# Minibinder mutations against a LysR family substrate-binding protein

The target is a LysR family transcriptional regulator substrate-binding protein from Propionibacteriaceae.

Target sequence: MTTPRDPGPAALRVGNVAGVTVTKWRRIWEERFPRTPLSVVEVAEADQRRALLGDTVDMCFVRQPIDGEGLHVIPLYDELPVVWMSKDHELSLLDEVTATDLVDVRVIADAEPASVELATYSAAVLHVPMSIARSHSRRDLVYRPLVDAPSTTVALAWRTDSGNEWIDEFIGIVRGRTPNSSRSAKERGDEQKPAEKVAQPRKSGVAGRAGRPTGRGGRPRRR

Starting binder sequence: MRRKMTEAVKIVMISPTLDFAERKMNELIAEYNAAGGGDREEAGRKMEKLARKTVALVEAIRNNQ

Co-folded model of the target and the binder:
Amino acid sequence: MTTPRDPGPAALRVGNVAGVTVTKWRRIWEERFPRTPLSVVEVAEADQRRALLGDTVDMCFVRQPIDGEGLHVIPLYDELPVVWMSKDHELSLLDEVTATDLVDVRVIADAEPASVELATYSAAVLHVPMSIARSHSRRDLVYRPLVDAPSTTVALAWRTDSGNEWIDEFIGIVRGRTPNSSRSAKERGDEQKPAEKVAQPRKSGVAGRAGRPTGRGGRPRRR
Amino acid sequence: MRRKMTEAVKIVMISPTLDFAERKMNELIAEYNAAGGGDREEAGRKMEKLARKTVALVEAIRNNQ
Repeated sequence: MTTPRDPGPAALRVGNVAGVTVTKWRRIWEERFPRTPLSVVEVAEADQRRALLGDTVDMCFVRQPIDGEGLHVIPLYDELPVVWMSKDHELSLLDEVTATDLVDVRVIADAEPASVELATYSAAVLHVPMSIARSHSRRDLVYRPLVDAPSTTVALAWRTDSGNEWIDEFIGIVRGRTPNSSRSAKERGDEQKPAEKVAQPRKSGVAGRAGRPTGRGGRPRRR
Repeated sequence: MRRKMTEAVKIVMISPTLDFAERKMNELIAEYNAAGGGDREEAGRKMEKLARKTVALVEAIRNNQ
């Protein structure tokens, strides 16, 4: 119990905030480095900087903003905002919600269990990224686009003084580089278009290298 | 884990829902009257959709679904 660090075998420890899907990148890592363990642990958004600075993870998928002092931070993709609420809430009558629709509504900007409970009774609605509403979906809740609010951005972060040599390999996987083509990212140029496009919240999933659901390397343009 | 709604709770939820729907419908009517061409057709589609969704939501509340 007093050991702050388990001497486990993980060569790279990656933290992950809610809503970020890492399944494709984990699979690529396991295929490429089958003898090098990767662990992924959930990190609360409020703890993301503390987890990096406290050396409980080597890297973290974070949701901006984050104080970047002492960290490298690479933006990866934008997330669309939604209002997440009871299916019986009157705002569910709308296909899209605006800030004007929310003027007299209690809005909570997190998805903590207590906040979700308030939403189930229509005591509040939750302003969160769509990824969180979708990954924690419930039959009694629905979400609608909040069309005049800014997107949020998911980034990958690690400490500037880290000596973990596996960090570069994981960055390469997330950006879509392969061993034979790390120097020529084929269709997915290595150009950084973080915040790339909030334009496509479609289920089809676009953007080649971002954690796209279909996970096909063969046609990953930009994700 | 959710308890079922009593009839009194259902009544309390339906009235504000109808008041909200009326306010949104009045906004759409104003848009329809001010618009022409494609914008008018879009406002009309939103009005029809709002009416259908309002009926469906009231029925869902009454059936405690």

All structures and binding effects described here are computed predictions, not experimental findings.

## 1. F20Y

Introduced into the starting binder, which serves as the reference until a variant surpasses it, F20Y produces a large loss in predicted binding. Phe20, in the binder's first helix, rests against the target's Glu90, Leu91 and Leu94, whereas the tyrosine variant cannot be placed reliably. The added hydroxyl may be poorly accommodated on this largely nonpolar patch.

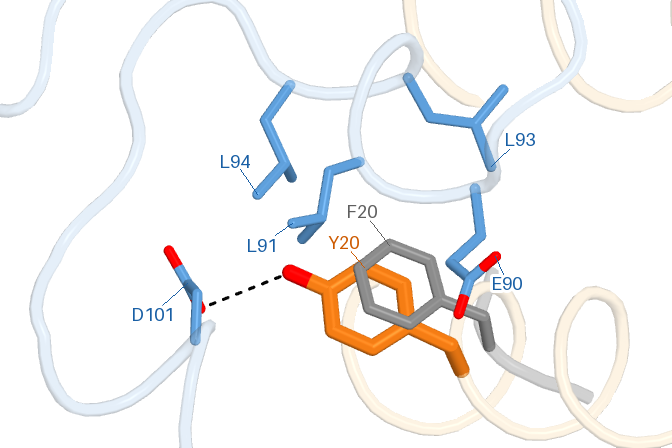
F20Y, with the old side chain in gray, the new one in orange and target residues, including Glu90, Leu91 and Leu94, in blue. In every panel, a dashed line is a polar contact in that particular model; a bond that most other predictions lack is treated as absent in the text.

## 2. L57I

According to the structural model, L57I decreases binding. Leu57, in the binder's second helix, lies against the target's Asp88 and Leu93, and with isoleucine the binding arrangement becomes uncertain. The two residues are isomers, so shape probably matters: isoleucine branches closer to the backbone and may fit less well.

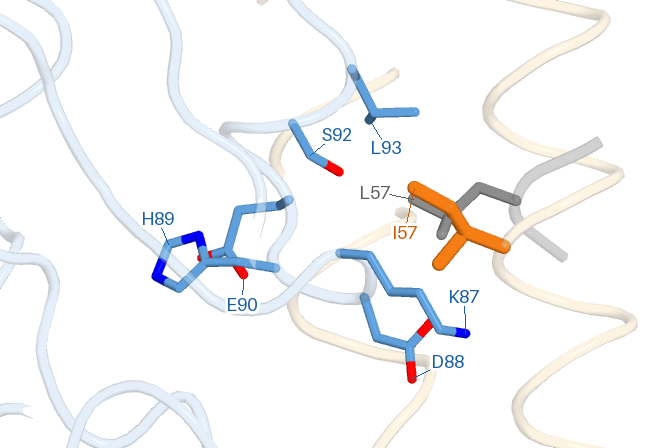
L57I near the target's Asp88 and Leu93.

## 3. A21E

Introducing A21E brings a steep decline in predicted binding. Ala21, in the first helix, only grazes the target's Leu93, and the variant yields no dependable complex. A larger, charged side chain plausibly lacks either room or solvation beside that leucine.

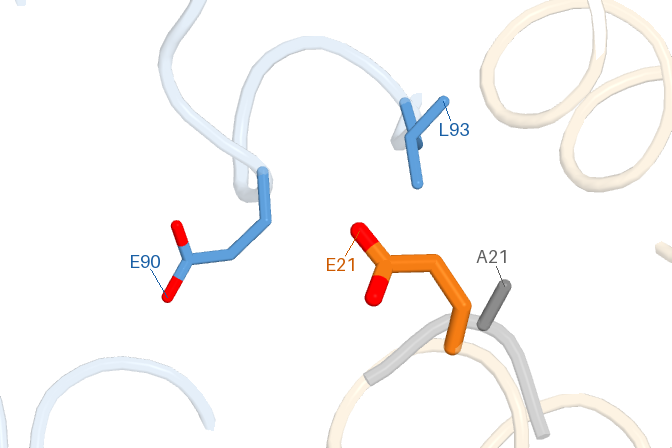
A21E laid onto the earlier design's pose, with the target's Glu90 and Leu93.

## 4. F20Q

The computed change in binding for F20Q is a large decrease. The ring that covers the target's Glu90, Leu91 and Leu94 gives way to a flexible polar amide, and the binder's position is no longer well defined. Like the tyrosine result, this suggests a preference for a wholly nonpolar side chain.

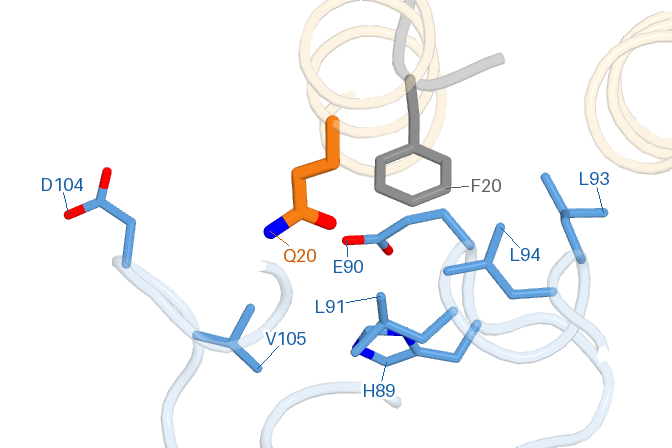
F20Q near the target's Glu90, Leu91 and Leu94.

## 5. T17D and F20L

The binder with T17D and F20L is predicted to underperform the reference by a wide margin, and its placement is unreliable. Thr17, in the first helix, originally brushes the target's Glu90 and Leu93, so aspartate could be repelled by the glutamate. Leucine keeps position 20 nonpolar but lacks the broad face of the ring. Either mutation, or both, could be responsible.

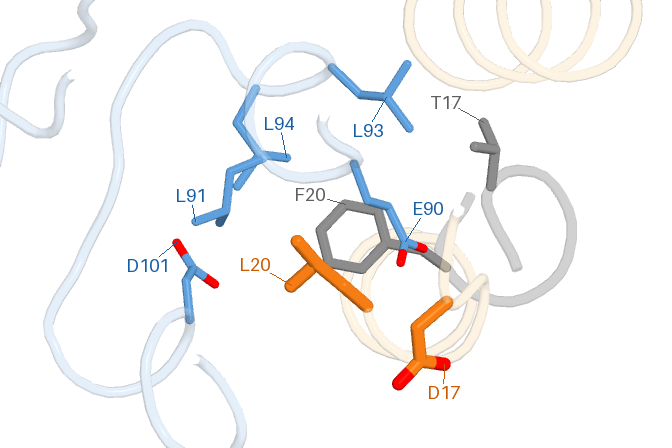
T17D and F20L near the target's Glu90, Leu91, Leu93 and Leu94.

## 6. M13R

M13R improves predicted affinity for the target. Met13, in the first helix, makes only marginal contact with the target's Asp88, while arginine forms a salt bridge with Glu90 and packs against Ser122. A long, positive side chain appears to suit this acidic stretch, even though the binder's Lys49 loses its packing against the target's Asp95. This variant becomes the reference.

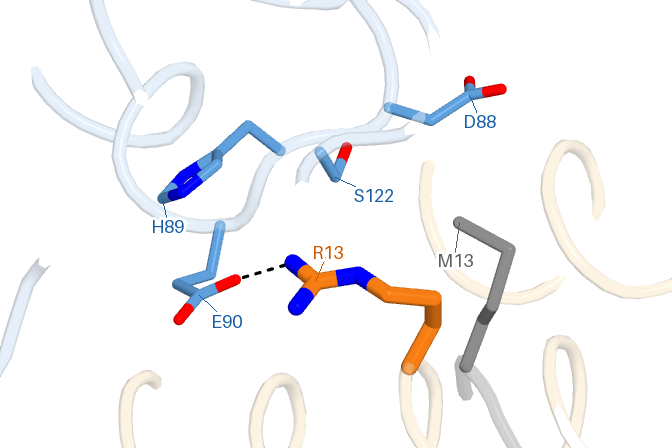
M13R near the target's Asp88, Glu90 and Ser122.

## 7. K24Y and L57F

Introduced into the new reference, K24Y and L57F produce a large loss in predicted binding. Lys24, in the first helix, lies along the target's Leu94 and forms a salt bridge with Asp101, which tyrosine cannot reproduce. Phenylalanine at position 57 adds bulk where leucine meets the target's Asp88 and Leu93. No trustworthy complex emerges, and the two effects cannot be separated.

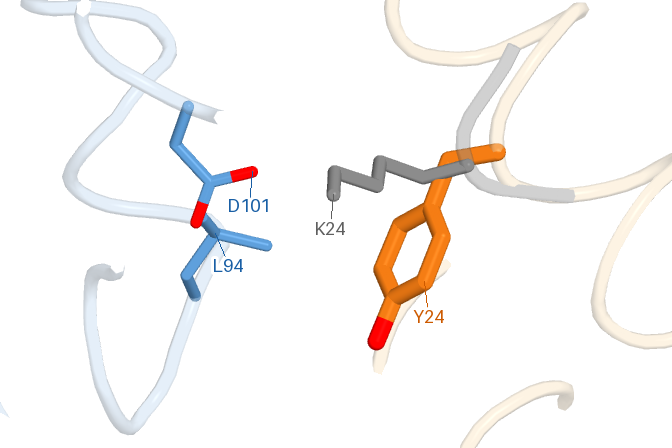
K24Y laid onto the earlier design's pose, with the target's Leu94 and Asp101.

## 8. L50Q

According to the model, L50Q sharply decreases binding. Leu50, in the second helix, packs against the target's Leu93, and glutamine leaves the arrangement of the chains in doubt. The likely cause is that a polar amide makes a poor partner for leucine, which the binder's Leu57 and Lys53 also help to cover.

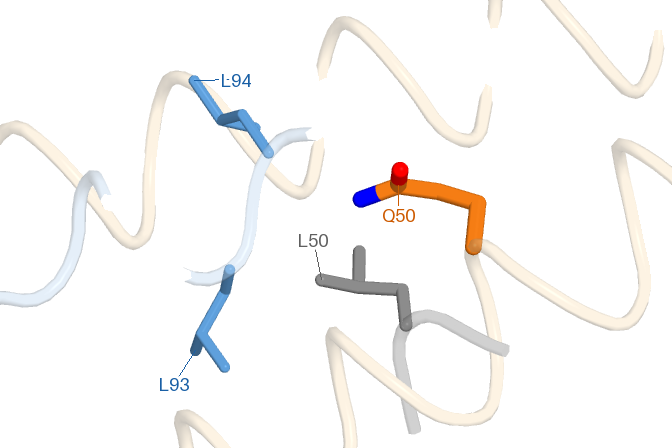
L50Q near the target's Leu93 and Leu94.

## 9. K24I

With K24I comes a steep decline in expected binding, and the variant has no well-determined position on the target. Lysine offers a hydrocarbon stem to the target's Leu94 and a charged tip to Asp101, whereas isoleucine can offer only nonpolar contact. Both replacements at position 24 remove the charge, and this single mutation gives the clearer evidence that the salt bridge may matter.

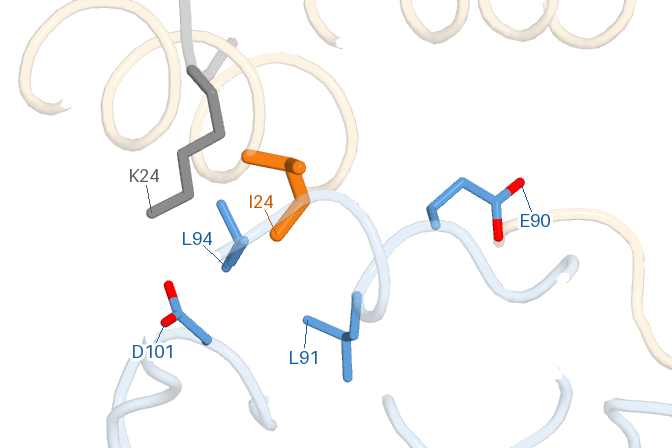
K24I near the target's Leu94 and Asp101.

## 10. T17I and N64K

The predicted change in binding for T17I with N64K is a large increase. Isoleucine retains threonine's packing against the target's Glu90 while presenting more nonpolar surface. In the loop at the binder's C-terminus, lysine turns the hydrogen bond between Asn64 and the target's Asp88 into a salt bridge.

The binder's Arg13 also switches its salt bridge from Glu90 to Asp88, and its Lys53 loses a hydrogen bond to the backbone of the target's Ser92. Closer packing and better charge pairing could both contribute, but neither mutation is tested alone. Both are carried forward into the reference.

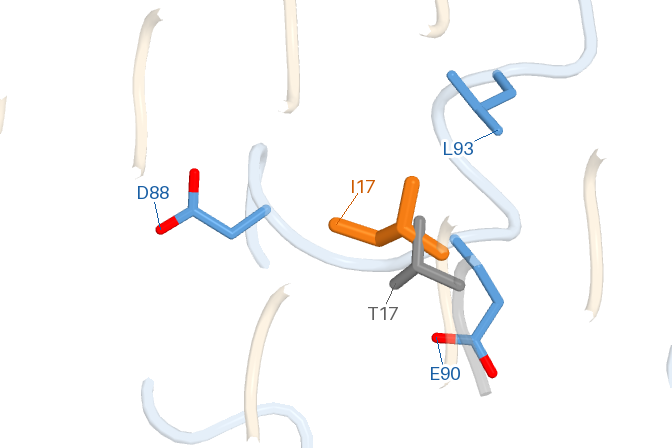
T17I near the target's Asp88, Glu90 and Leu93.

## 11. R13K and K53R

The binder with R13K and K53R roughly matches the reference in predicted binding. Lys13 keeps the salt bridge with the target's Asp88 but not arginine's packing against it. In the second helix, Arg53 behaves as lysine does, packing against the target's Leu93, hydrogen bonding to its backbone and pairing with Asp95, while remaining near the like charge of Arg144. Preserving both charges seems sufficient, and the reference is unchanged.

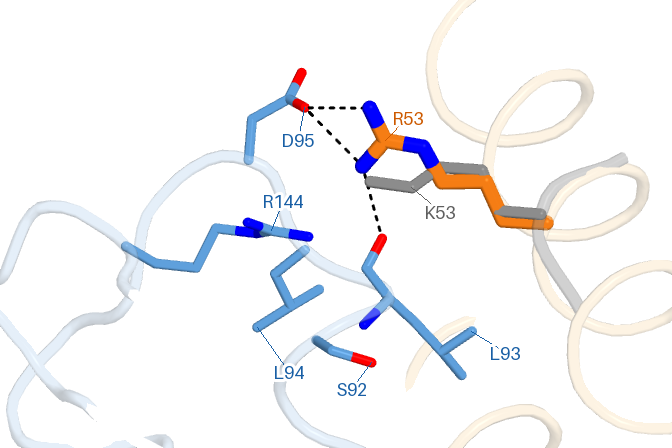
K53R near the target's Leu93, Asp95 and Arg144.

## 12. R13K

On its own, R13K leaves predicted affinity essentially as it is. The salt bridge to the target's Asp88 survives, although the binder's residues 13 and 57 both stop packing against that aspartate. Positive charge thus appears more important here than arginine's particular shape. The reference keeps Arg13.

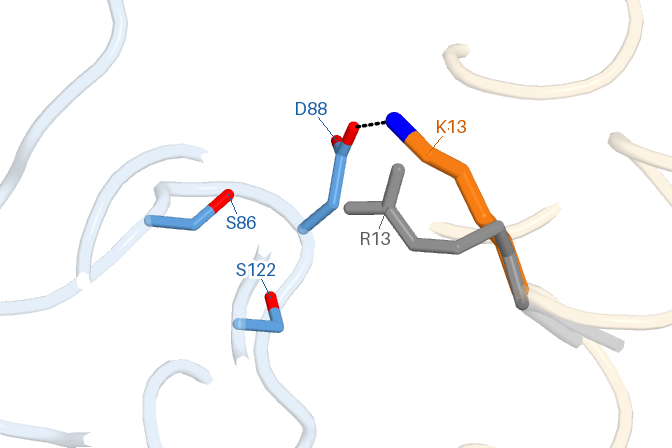
R13K near the target's Asp88 and Ser122.

## 13. F20Y

Introduced into the present reference, F20Y produces a loss in predicted binding. The loss is smaller than in the starting binder, and this time tyrosine is modelled against the same target residues as phenylalanine: Glu90, Leu91 and Leu94. These contacts do not explain the decline, though a cost for partly burying the hydroxyl would fit both results.

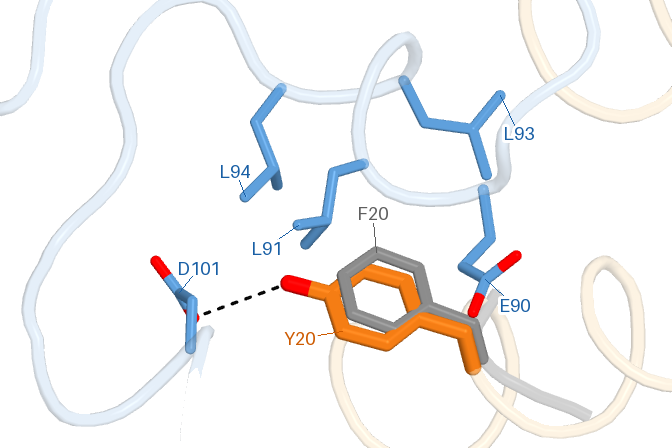
F20Y beside the target's Glu90, Leu91 and Leu94.

## 14. P16I

According to the structural model, P16I increases binding. Pro16, in the first helix, scarcely reaches the target's Glu90, whereas isoleucine packs against it. The binder's Arg13 moves its salt bridge from Asp88 back to Glu90 and regains contact with Ser122, while its Leu57 loses contact with Asp88. The added packing may account for the gain, and removing proline could also change the local helix geometry. This variant becomes the reference.

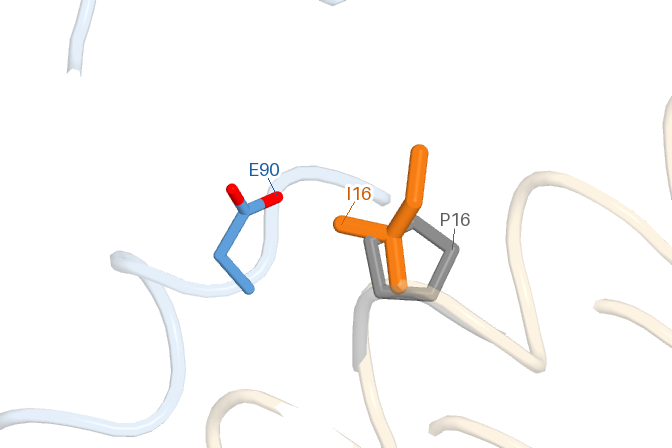
P16I beside the target's Glu90.

## 15. R3N

Introducing R3N brings no appreciable shift in predicted binding. Arg3, in the binder's N-terminal loop, rests against the target's Tyr121, while the shorter asparagine gives up that contact and merely skims Asp140. The tyrosine contact therefore seems to contribute little, and the mutation is not adopted.

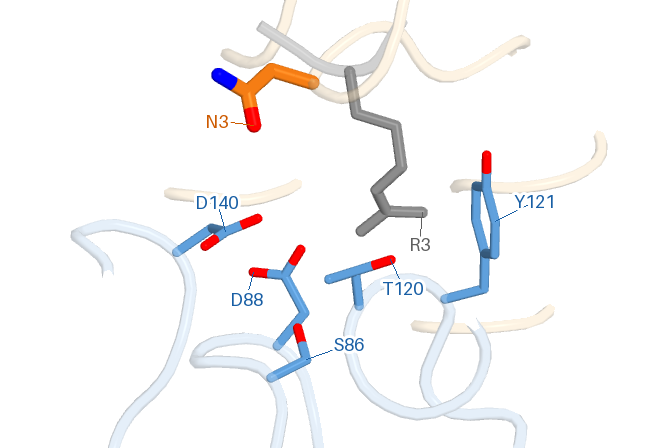
R3N near the target's Tyr121 and Asp140.

## 16. I61K

The computed change in binding for I61K is a decrease. Ile61, in the second helix, packs against the target's Asp88. Lysine keeps this contact and adds a salt bridge, and the binder's Leu57 touches Asp88 again, but its Lys64 loses its own bridge to that residue. The two lysines may compete for the same carboxylate, so the new charge displaces an interaction instead of supplementing it. Ile61 is retained.

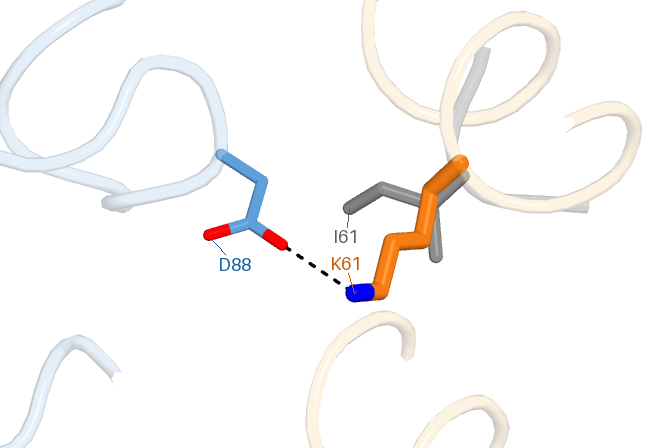
I61K beside the target's Asp88.

## 17. R3L

The binder with R3L is expected to bind about as well as the reference. Leucine packs against the target's Tyr121 as arginine does, while the binder's Arg13 loses a hydrogen bond to the target's Ser122. Since basic, polar and nonpolar residues all perform similarly, position 3 appears to be peripheral. The reference keeps Arg3.

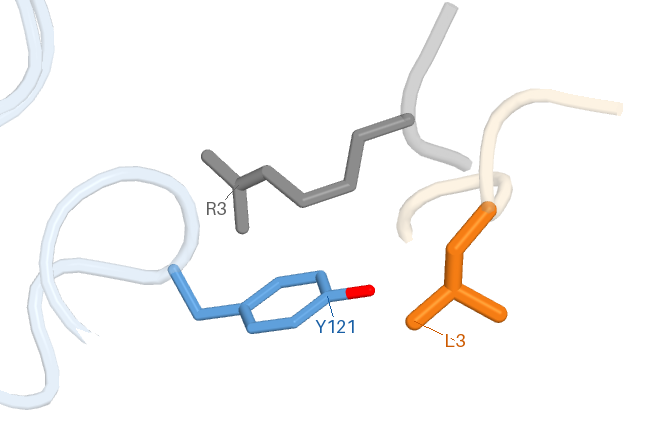
R3L beside the target's Tyr121, with the old binder laid onto the new pose.

## The final design and the target's preferences

The best design is variant 14, which carries M13R, P16I, T17I and N64K. Its interface is modelled with confidence, and its predicted binding is far better than that of the starting binder.

Final binder sequence: MRRKMTEAVKIVRISIILDFAERKMNELIAEYNAAGGGDREEAGRKMEKLARKTVALVEAIRNKQ

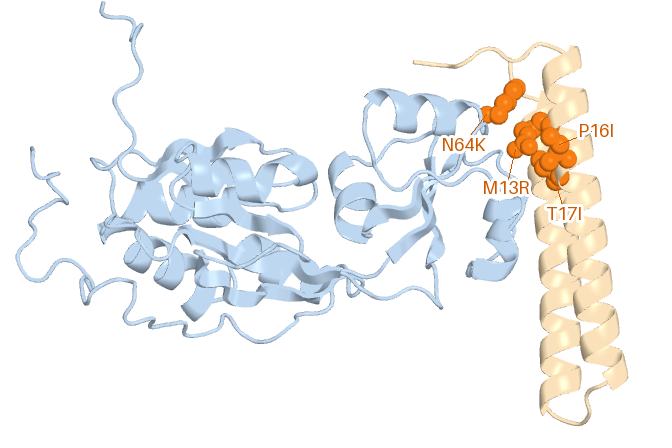
The final complex, with the target in pale blue, the binder in pale orange and the side chains that differ from the start as orange spheres.

The predictions favor nonpolar cover for the target's Leu91, Leu93 and Leu94. In the binder, this means phenylalanine at position 20 and leucine at 50 and 57, with a small alanine at 21. Isoleucine at 16 adds packing against the target's Glu90, as isoleucine at 17 may also do, although its benefit is seen only together with Lys64.

Around this patch, the predictions favor positive charges matched to the target's acidic residues. The binder's Arg13 pairs with Glu90 or Asp88, Lys24 with Asp101, Lys49 and Lys53 with Asp95, and Lys64 with Asp88. Lysine and arginine appear interchangeable at 13 and probably at 53, position 49 is untested, and position 3 tolerates varied chemistry.

The changes the predictions disfavor are polar groups at binder positions 20 and 50, glutamate at 21, isoleucine at 57 and removal of the charge at 24. They also favor keeping isoleucine at 61, where a further lysine appears to compete for an aspartate that already has a partner.